Designing a minibinder against a putative bacterial restriction endonuclease domain

A tryptophan sits in a loop of this target, between an N-terminal strand and a short helix bearing a lysine and several hydrophobic side chains. The protein is a bacterial putative restriction endonuclease domain-containing protein, and its partner here is a 64-residue minibinder. Every structure and outcome below is computed, a plausible prediction that no measurement has verified.

Target sequence: MEAVQTYRWTREAFEKLAEVGLVDPDARLELIDGEILQKMSPQSSRHAAAIRRIEETLRRFFPLDRYDVRVQLPLALGPYSEPEPDVAVVEGTIDDYVEAHPSTAVLVVEVADASLQFDRTRKAALYARAGIPDYWIVNLLDGVLEVYRRPENDTYQQRMVLAPHEQIAPLAQPGASLEVARLFPESRA

Starting binder: MDIEERVSDDGNIVTLIFPEENLDDALEIAAEHKRRRASQKTTLSLYYIIRDGKTKLALTLRFR

Co-folded model of the target and the binder:
């Protein structure tokens, strides 16, 4: 028996695999372009604190009657991908997603330390291909916010790098004003 | 039913061979094999193969 190539996992098959108990229930898995990848665990305390700060900040900008601010929960991004971004803001309420994961988001945020290169390459290409209009990398290594906008095919046509004293607003809430320093645990000195 | 099952001589490798449309059924069968061996570590692979001139899937469970 001769193998020709590995199976490119569909999202449907990936979900079935989990449903029938063929994966460790404690494994933190993502499906990225047909590859099943395991997230590193456990998270560092700085990574977790950054997620908490982002969640708090975005819940102030995105009211619960119109948006669901999701933390480390799946997005169903096409037939071959189901990432678990650190934070995602989706339109609708919690109850809109009881039967299926969201298939898009108005904002996706990844908190990056060891994962920085993956977040800038594989994840950025995935989110751009999915048409995610606003993608943020909270770069814990360099202490900056990277903002990616205007997705076209596999790339974002606009990239900004913001220092802690600079301001930004989510595309979906242009009247908001966020000081980048607020997202970083160390920058509050 | 189009799911062929093969078990290695030592019983620690189970391979299911099937047309792609039977993937859901094959995953259910594989899950049953895993449940019977709940204390063993399990690794899983899924490959396209050529069998009798046709493309099929081979799902392999390895128990340790």
């Amino acid at each position: 028996m001769e193998a020709v190539q590995t199976y490119r996992w569909t999202r449907e098959a990936f979900e079935k695999l989990a449903e029938v108990g063929l994966v460790d229930p404690d494994a933190r898995l993502e499906l990225i372009d047909g590859e099943i990848l395991q997230k590193m665990s456990p998270q560092s305390s700085r990574h977790a604190a950054a997620i908490r700060r982002i969640e708090e900040t975005l819940r102030r900008f995105f009211p619960l009657d119109r948006y669901d601010v999701r933390v480390q929960l799946p997005l169903a991004l096409g037939p071959y991908s189901e990432p678990e971004p650190d934070v995602a803001v989706v339109e609708g309420t919690i109850d809109d997603y009881v039967e299926a994961h969201p298939s898009t988001a108005v904002l996706v945020v990844e908190v990056a330390d060891a994962s920085l290169q993956f977040d800038r390459t594989r994840k950025a290409a995935l989110y751009a291909r999915a048409g995610i209009p606003d993608y943020w990398i909270v770069n814990l290594l360099d202490g900056v916010l990277e903002v990616y906008r205007r997705p076209e095919n596999d790339t974002y046509q606009q990239r900004m790098v913001l220092a802690p004293h600079e301001q930004i607003a989510p595309l979906a809430q242009p009247g908001a004003s966020l000081e980048v320093a607020r997202l970083f645990p160390e920058s509050r000195a | 039913m189009d799911i062929e099952e093969r078990v290695s001589d030592d019983g620690n490798i189970v391979t299911l061979i099937f047309p792609e449309e039977n993937l859901d059924d094959a995953l259910e069968i594989a899950a049953e094999h895993k449940r019977r061996r709940a204390s063993q570590k399990t690794t899983l692979s899924l490959y396209y193969i050529i069998r009798d001139g046709k493309t099929k899937l081979a799902l392999t469970l390895r128990f340790r």

Initially, the binder's third strand pairs with the target backbone at V4, Q5 and Y7 and reaches the tryptophan, W9. The binder's first helix lies against target K16, V20 and L22. Mutations always refer to the binder, and each candidate is built from and compared with the parent, the best design so far.

What would you expect if E28P/A30I/Y48F were applied to the binder?

Result: Expect much weaker binding, with no reliable docked structure. In the parent, helix residues E28 and A30 form a salt bridge with target K16 and touch target L22, respectively, while Y48 pairs with the target strand. Proline disrupts helices and cannot keep that bridge, making it a plausible but unproven culprit.

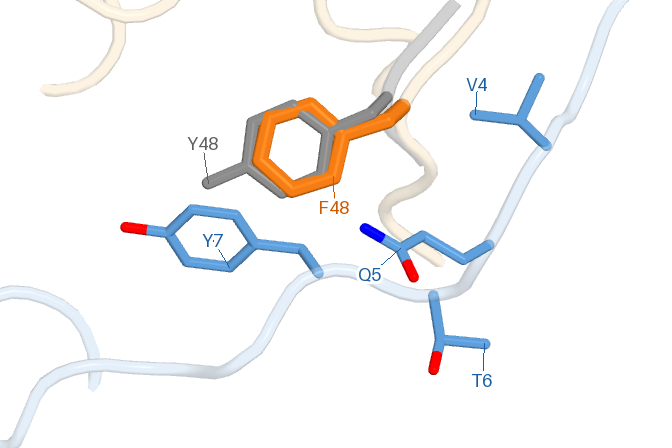
Y48F beside target V4, Q5, T6 and Y7, with the old side chain gray, the new one orange and the target's residues blue. In every panel, a dashed line is a polar contact in that particular model; the text follows the consensus of the predictions, so the two can differ.

If only predicted improvements are worth keeping, does L44V qualify?

Result: It doesn't; modelled binding is flat. On the third strand, leucine rests against target W9 and L22, whereas the shorter valine just grazes target L17 and L22. The contacts leave unexplained why this costs so little.

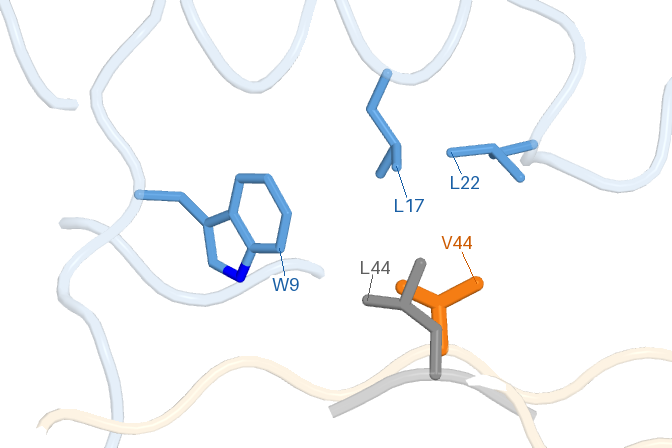
L44V with target W9, L17 and L22.

What does A58V do to the strength of the complex?

Result: Nothing notable is predicted. This fourth-strand alanine only brushes target M1, and valine makes no lasting contact, suggesting a peripheral position.

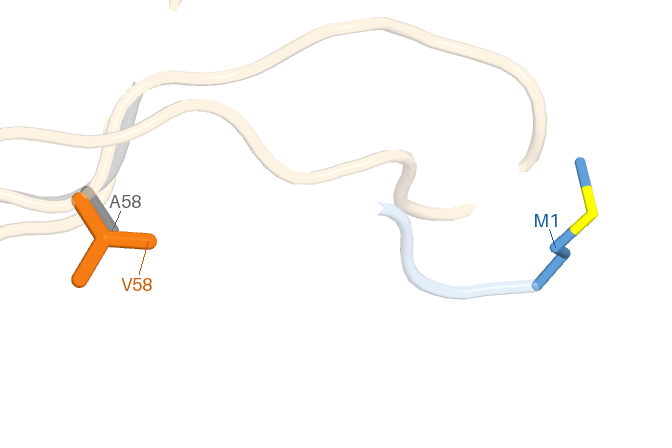
A58V near target M1.

Is the effect of L44F/Y47H on affinity positive, negative or null?

Result: Positive, by prediction, and this becomes the parent. F44 keeps target W9 and L22 and adds L17 and V23, so its ring may fill that hydrophobic patch more fully. Along the same strand, H47 retains target Q5 and T6 but leaves A3. Neither mutation can be credited separately.

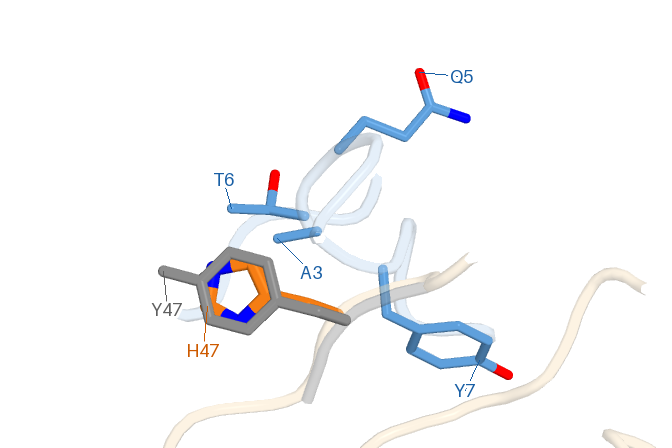
Y47H alongside target A3, Q5, T6 and Y7.

Would A31Y/Y48I bind better or worse than the parent?

Result: Far worse, in the model. In the helix, Y31 adds target G21 to alanine's contact with V20. I48 still touches target Q5 and Y7 but loses the backbone hydrogen bond to V4, and binder F44 lets go of target V23. Helix crowding or poorer strand pairing could be responsible.

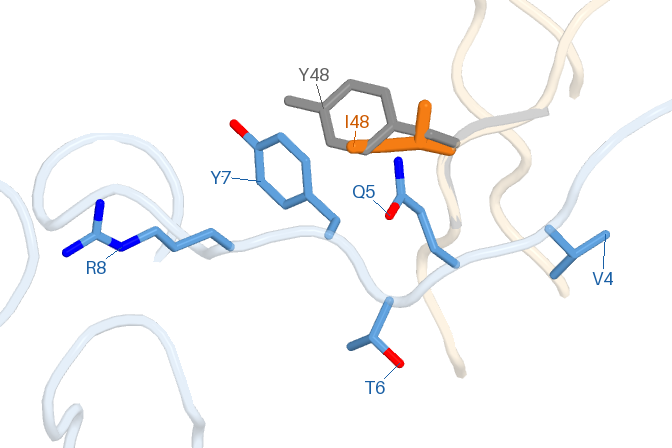
Y48I beside the target stretch from V4 to R8.

Which better describes K34E/H47K/Y48V, a stronger binder than the parent or a weaker one?

Result: A weaker one, as predicted. Helix residue K34 donates hydrogen bonds to the backbone of target G21 and L22, which a glutamate side chain cannot do. K47 trades target Q5 and T6 for V4, and V48 loses its backbone bond to target V4. Any of these may contribute.

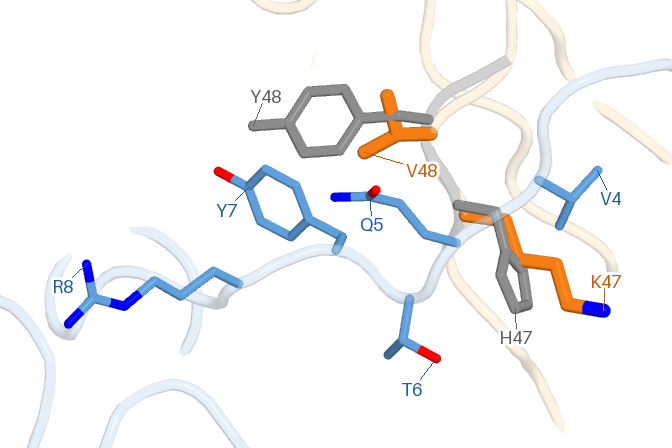
Y48V and H47K along target V4 to R8.

What should we expect from F44M/L46Y?

Result: Expect a large drop in binding; the model finds no convincing complex. In the parent, both strand residues touch target W9, and L46 also pairs with target Y7. Losing the ring at 44 while adding a bulky one at 46 may spoil the fit around the tryptophan.

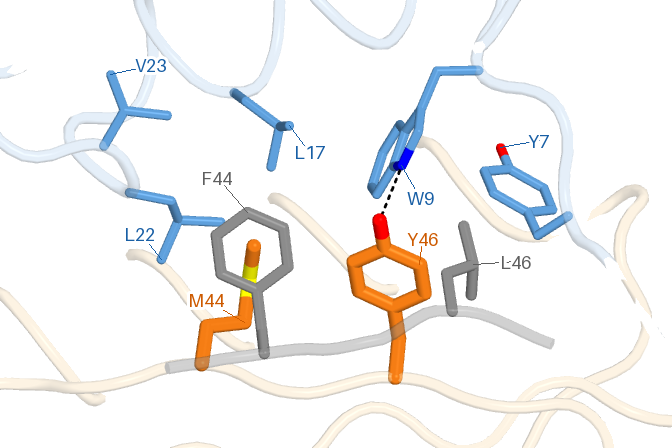
F44M and L46Y with target Y7, W9, L17, L22 and V23.

Does D2N qualify as an improvement?

Result: It doesn't; predicted binding holds level. Neither aspartate nor asparagine at this loop position stays in contact with the target, so the charge seems unimportant.

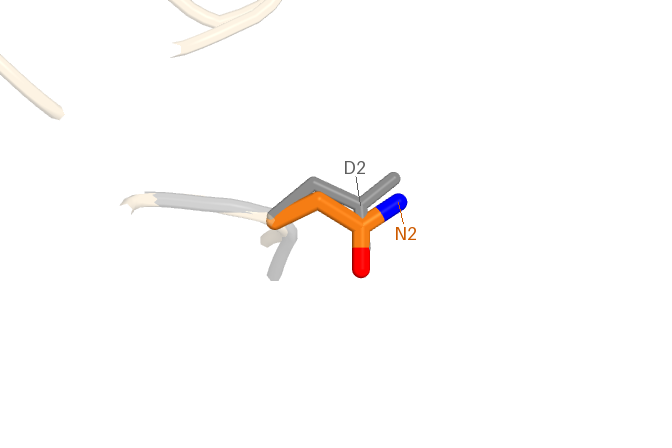
D2N, with no target residue close enough to draw.

What does E28D/A31G/L46A do to the strength of the complex?

Result: It is predicted to strengthen it, and becomes the parent. All three side chains shrink. D28 keeps the salt bridge to target K16 but leaves V20, which G31 only skims. A46 preserves the backbone bond to target Y7 and the contacts with Y7 and W9.

Elsewhere, binder D24 gains a salt bridge to target K16, binder L27 shifts from target L22 to L17, and binder F44 reaches target I36, although binder K34 loses its hydrogen bonds. Smaller residues may let the surfaces settle together differently, but their individual shares are unknown.

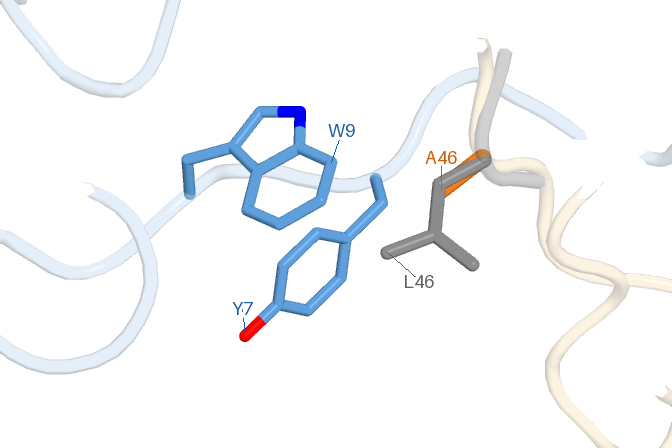
L46A next to target Y7 and W9.

Is the effect of I49V positive, negative or null?

Result: Null, according to the model. In this parent, the third-strand isoleucine merely grazes target A3, and valine lightly touches target E2 and A3. There seems to be little packing to lose.

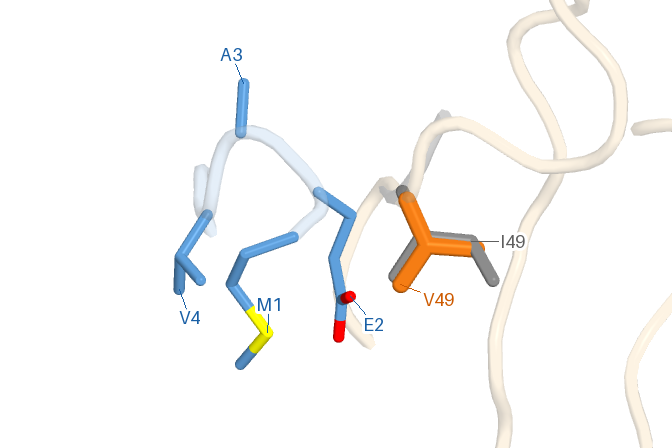
I49V near target M1, E2, A3 and V4.

Would T15M/D24E/F44M bind better or worse than the parent?

Result: Worse, by prediction. M15, on the second strand, makes a new contact with target M1. However, helix residue E24 loses aspartate's salt bridge to target K16 and approaches the like-charged target E12, while M44 keeps target W9 and L17 but loses I36. Repulsion and thinner packing are both plausible causes.

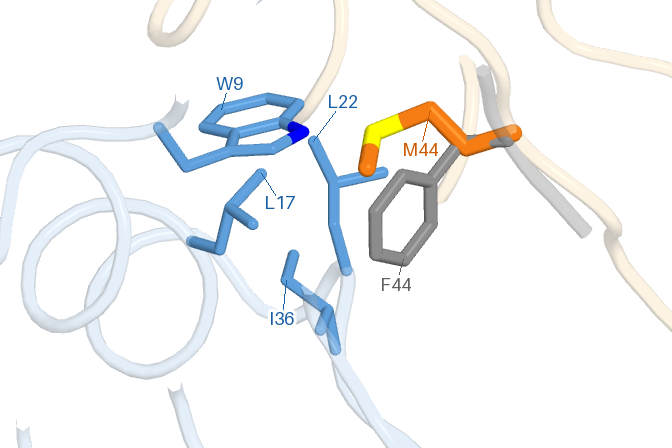
F44M among target W9, L17, L22 and I36.

Is A46S a stronger binder than the parent or a weaker one?

Result: A much weaker one, in the model. Serine still touches target Y7 and W9 and even hydrogen-bonds to W9, but the backbone bond to Y7 disappears. Neighbouring binder H47 also loses target Q5 and T6. A hydroxyl here appears to disturb strand pairing, at a cost its new bond cannot repay.

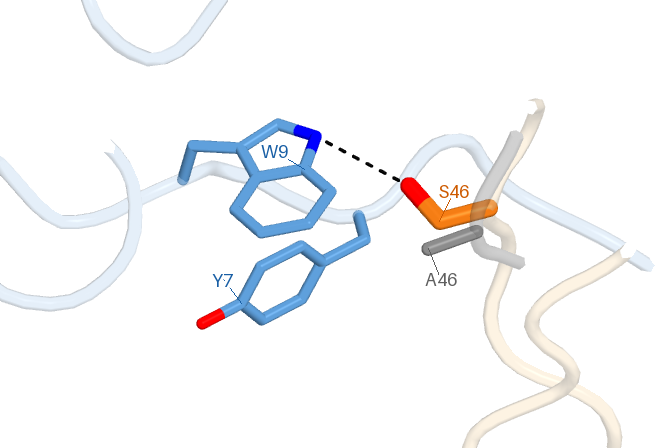
A46S with target Y7 and W9.

What would you expect if L27V/L59V were applied?

Result: Expect far weaker binding, with no dependable placement on the target. In the parent, helix residue L27 lies against target K16 and L17, and fourth-strand L59 brushes target W9. Valine is shorter and less suited to helices, so both the interface and the binder's fold could suffer.

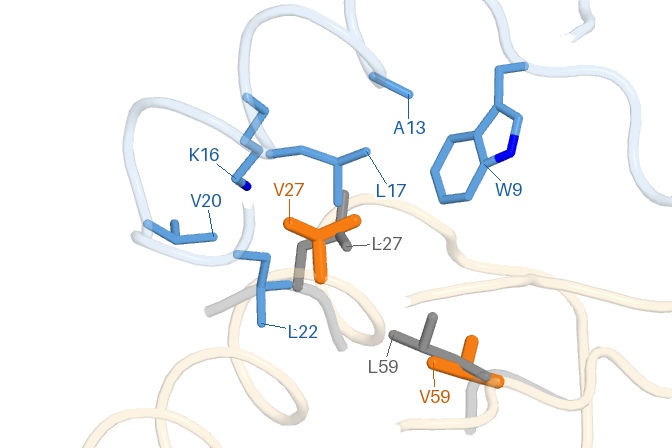
L27V and L59V with target W9, A13, K16, L17, V20 and L22.

Does L27A earn a place as an improvement?

Result: It doesn't; predicted binding goes down. Alanine still touches target K16 but cannot reach L17, and binder D24 loses its salt bridge. Together with the previous candidate, this suggests that leucine's length matters here.

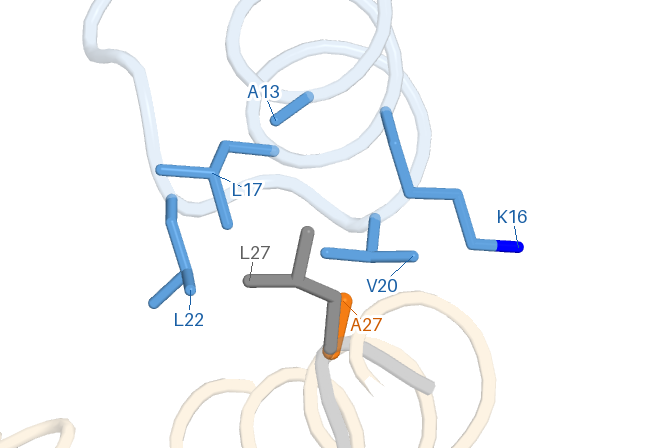
L27A facing target A13, K16, L17, V20 and L22.

What does T42W do to the strength of the complex?

Result: It is predicted to weaken it. Threonine, on the third strand, only skims target L22, while tryptophan presses against L22 and V23. Yet binder D24, L27 and F44 lose their respective contacts with target K16, L17 and I36. The large ring probably nudges the binder out of position.

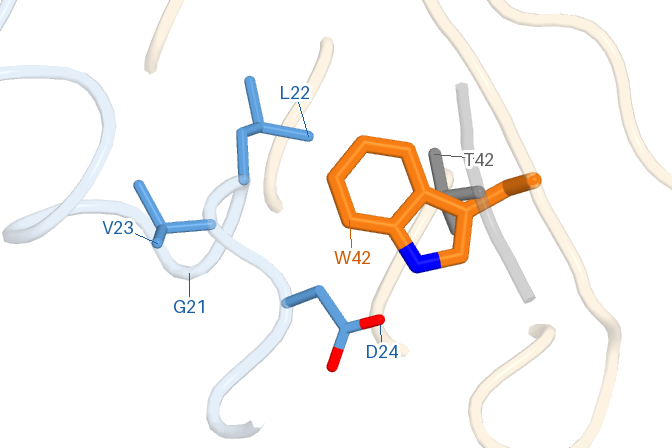
T42W beside target G21, L22, V23 and D24.

Is the effect of Y48L/A58M positive, negative or null?

Result: Negative, as modelled. L48 adds a backbone bond to target V4 but loses tyrosine's contact with target Y7. M58 reaches target M1 where alanine had no steady partner, and binder D24 loses its salt bridge. Gains at the target's N-terminal tip apparently do not offset these losses.

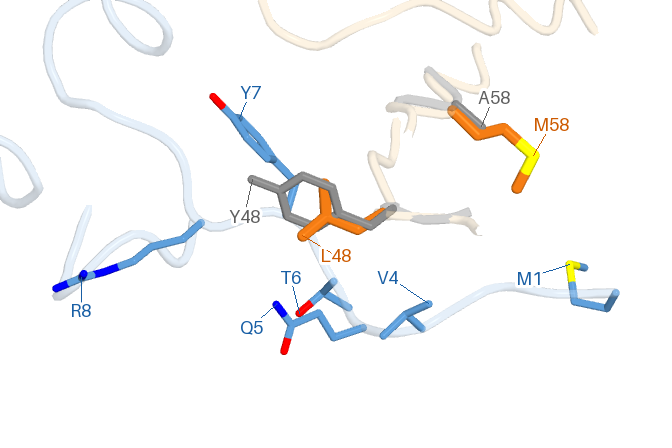
Y48L and A58M with target M1 and V4 to R8.

Would D24Q/K34L/A46V bind better or worse than the parent?

Result: Far worse, by prediction. Neutral Q24 touches target K16 without a salt bridge, L34 adds target G21 to lysine's contact with L22, and V46 keeps alanine's contacts. Binder L27 and F44 lose target L17 and I36, respectively. The missing charge or added bulk may unseat the binder, but this candidate cannot separate them.

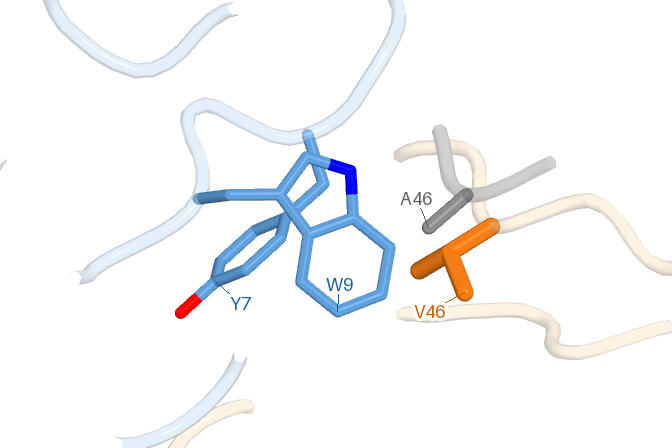
A46V next to target Y7 and W9.

Which better describes T42V, a stronger binder than the parent or a weaker one?

Result: A stronger one, according to the model, and it is kept. Replacing threonine's hydroxyl with a methyl turns a glancing touch on target L22 into close packing. Valine likely suits this nonpolar neighbour without the displacement seen with tryptophan.

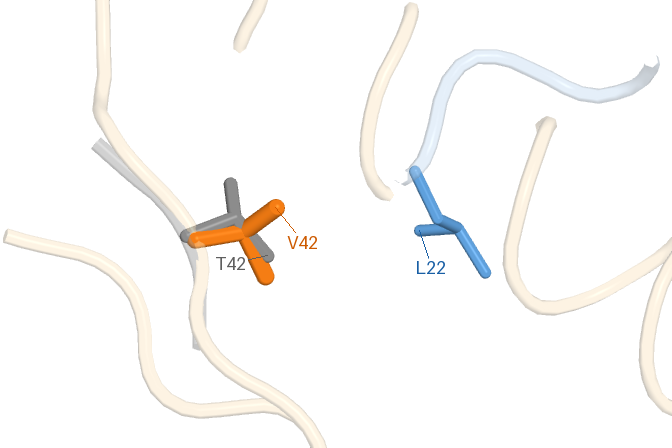
T42V against target L22.

The best design overall carries E28D/A31G/T42V/L44F/L46A/Y47H. It is predicted to bind far better than the start, with a confidently modelled interface.

Final binder: MDIEERVSDDGNIVTLIFPEENLDDALDIAGEHKRRRASQKVTFSAHYIIRDGKTKLALTLRFR

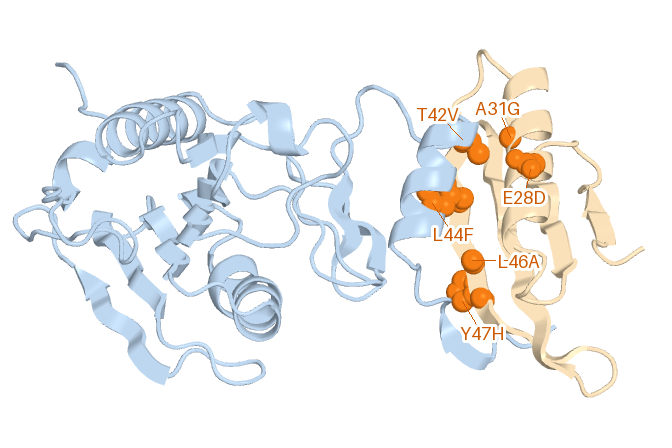
The final complex, with the target pale blue, the binder pale orange and side chains that differ from the start as orange spheres.

So what does this target want? The predictions favor a binder strand that pairs with target V4, Q5 and Y7 through positions 46 and 48, with alanine at 46 and tyrosine at 48. They favor fitted hydrophobic packing: phenylalanine at 44 against target W9, L17, L22 and I36, leucine at 27 reaching target L17, and valine at 42 against target L22. On the binder's helix, they favor aspartates at 24 and 28 around target K16, with little bulk at 31. The evidence is most direct at 27, 42 and 46, where single mutations changed the outcome; the other preferences rest on combinations.

The predictions argue against serine at 46, a shorter side chain at 27 and a large ring at 42. More tentatively, they discourage proline in the helix and replacing D24 or Y48. Conservative changes at 2, 49 and 58 offer little, and a new contact seems worthwhile only if the strand pairing, hydrophobic packing and salt bridges survive it.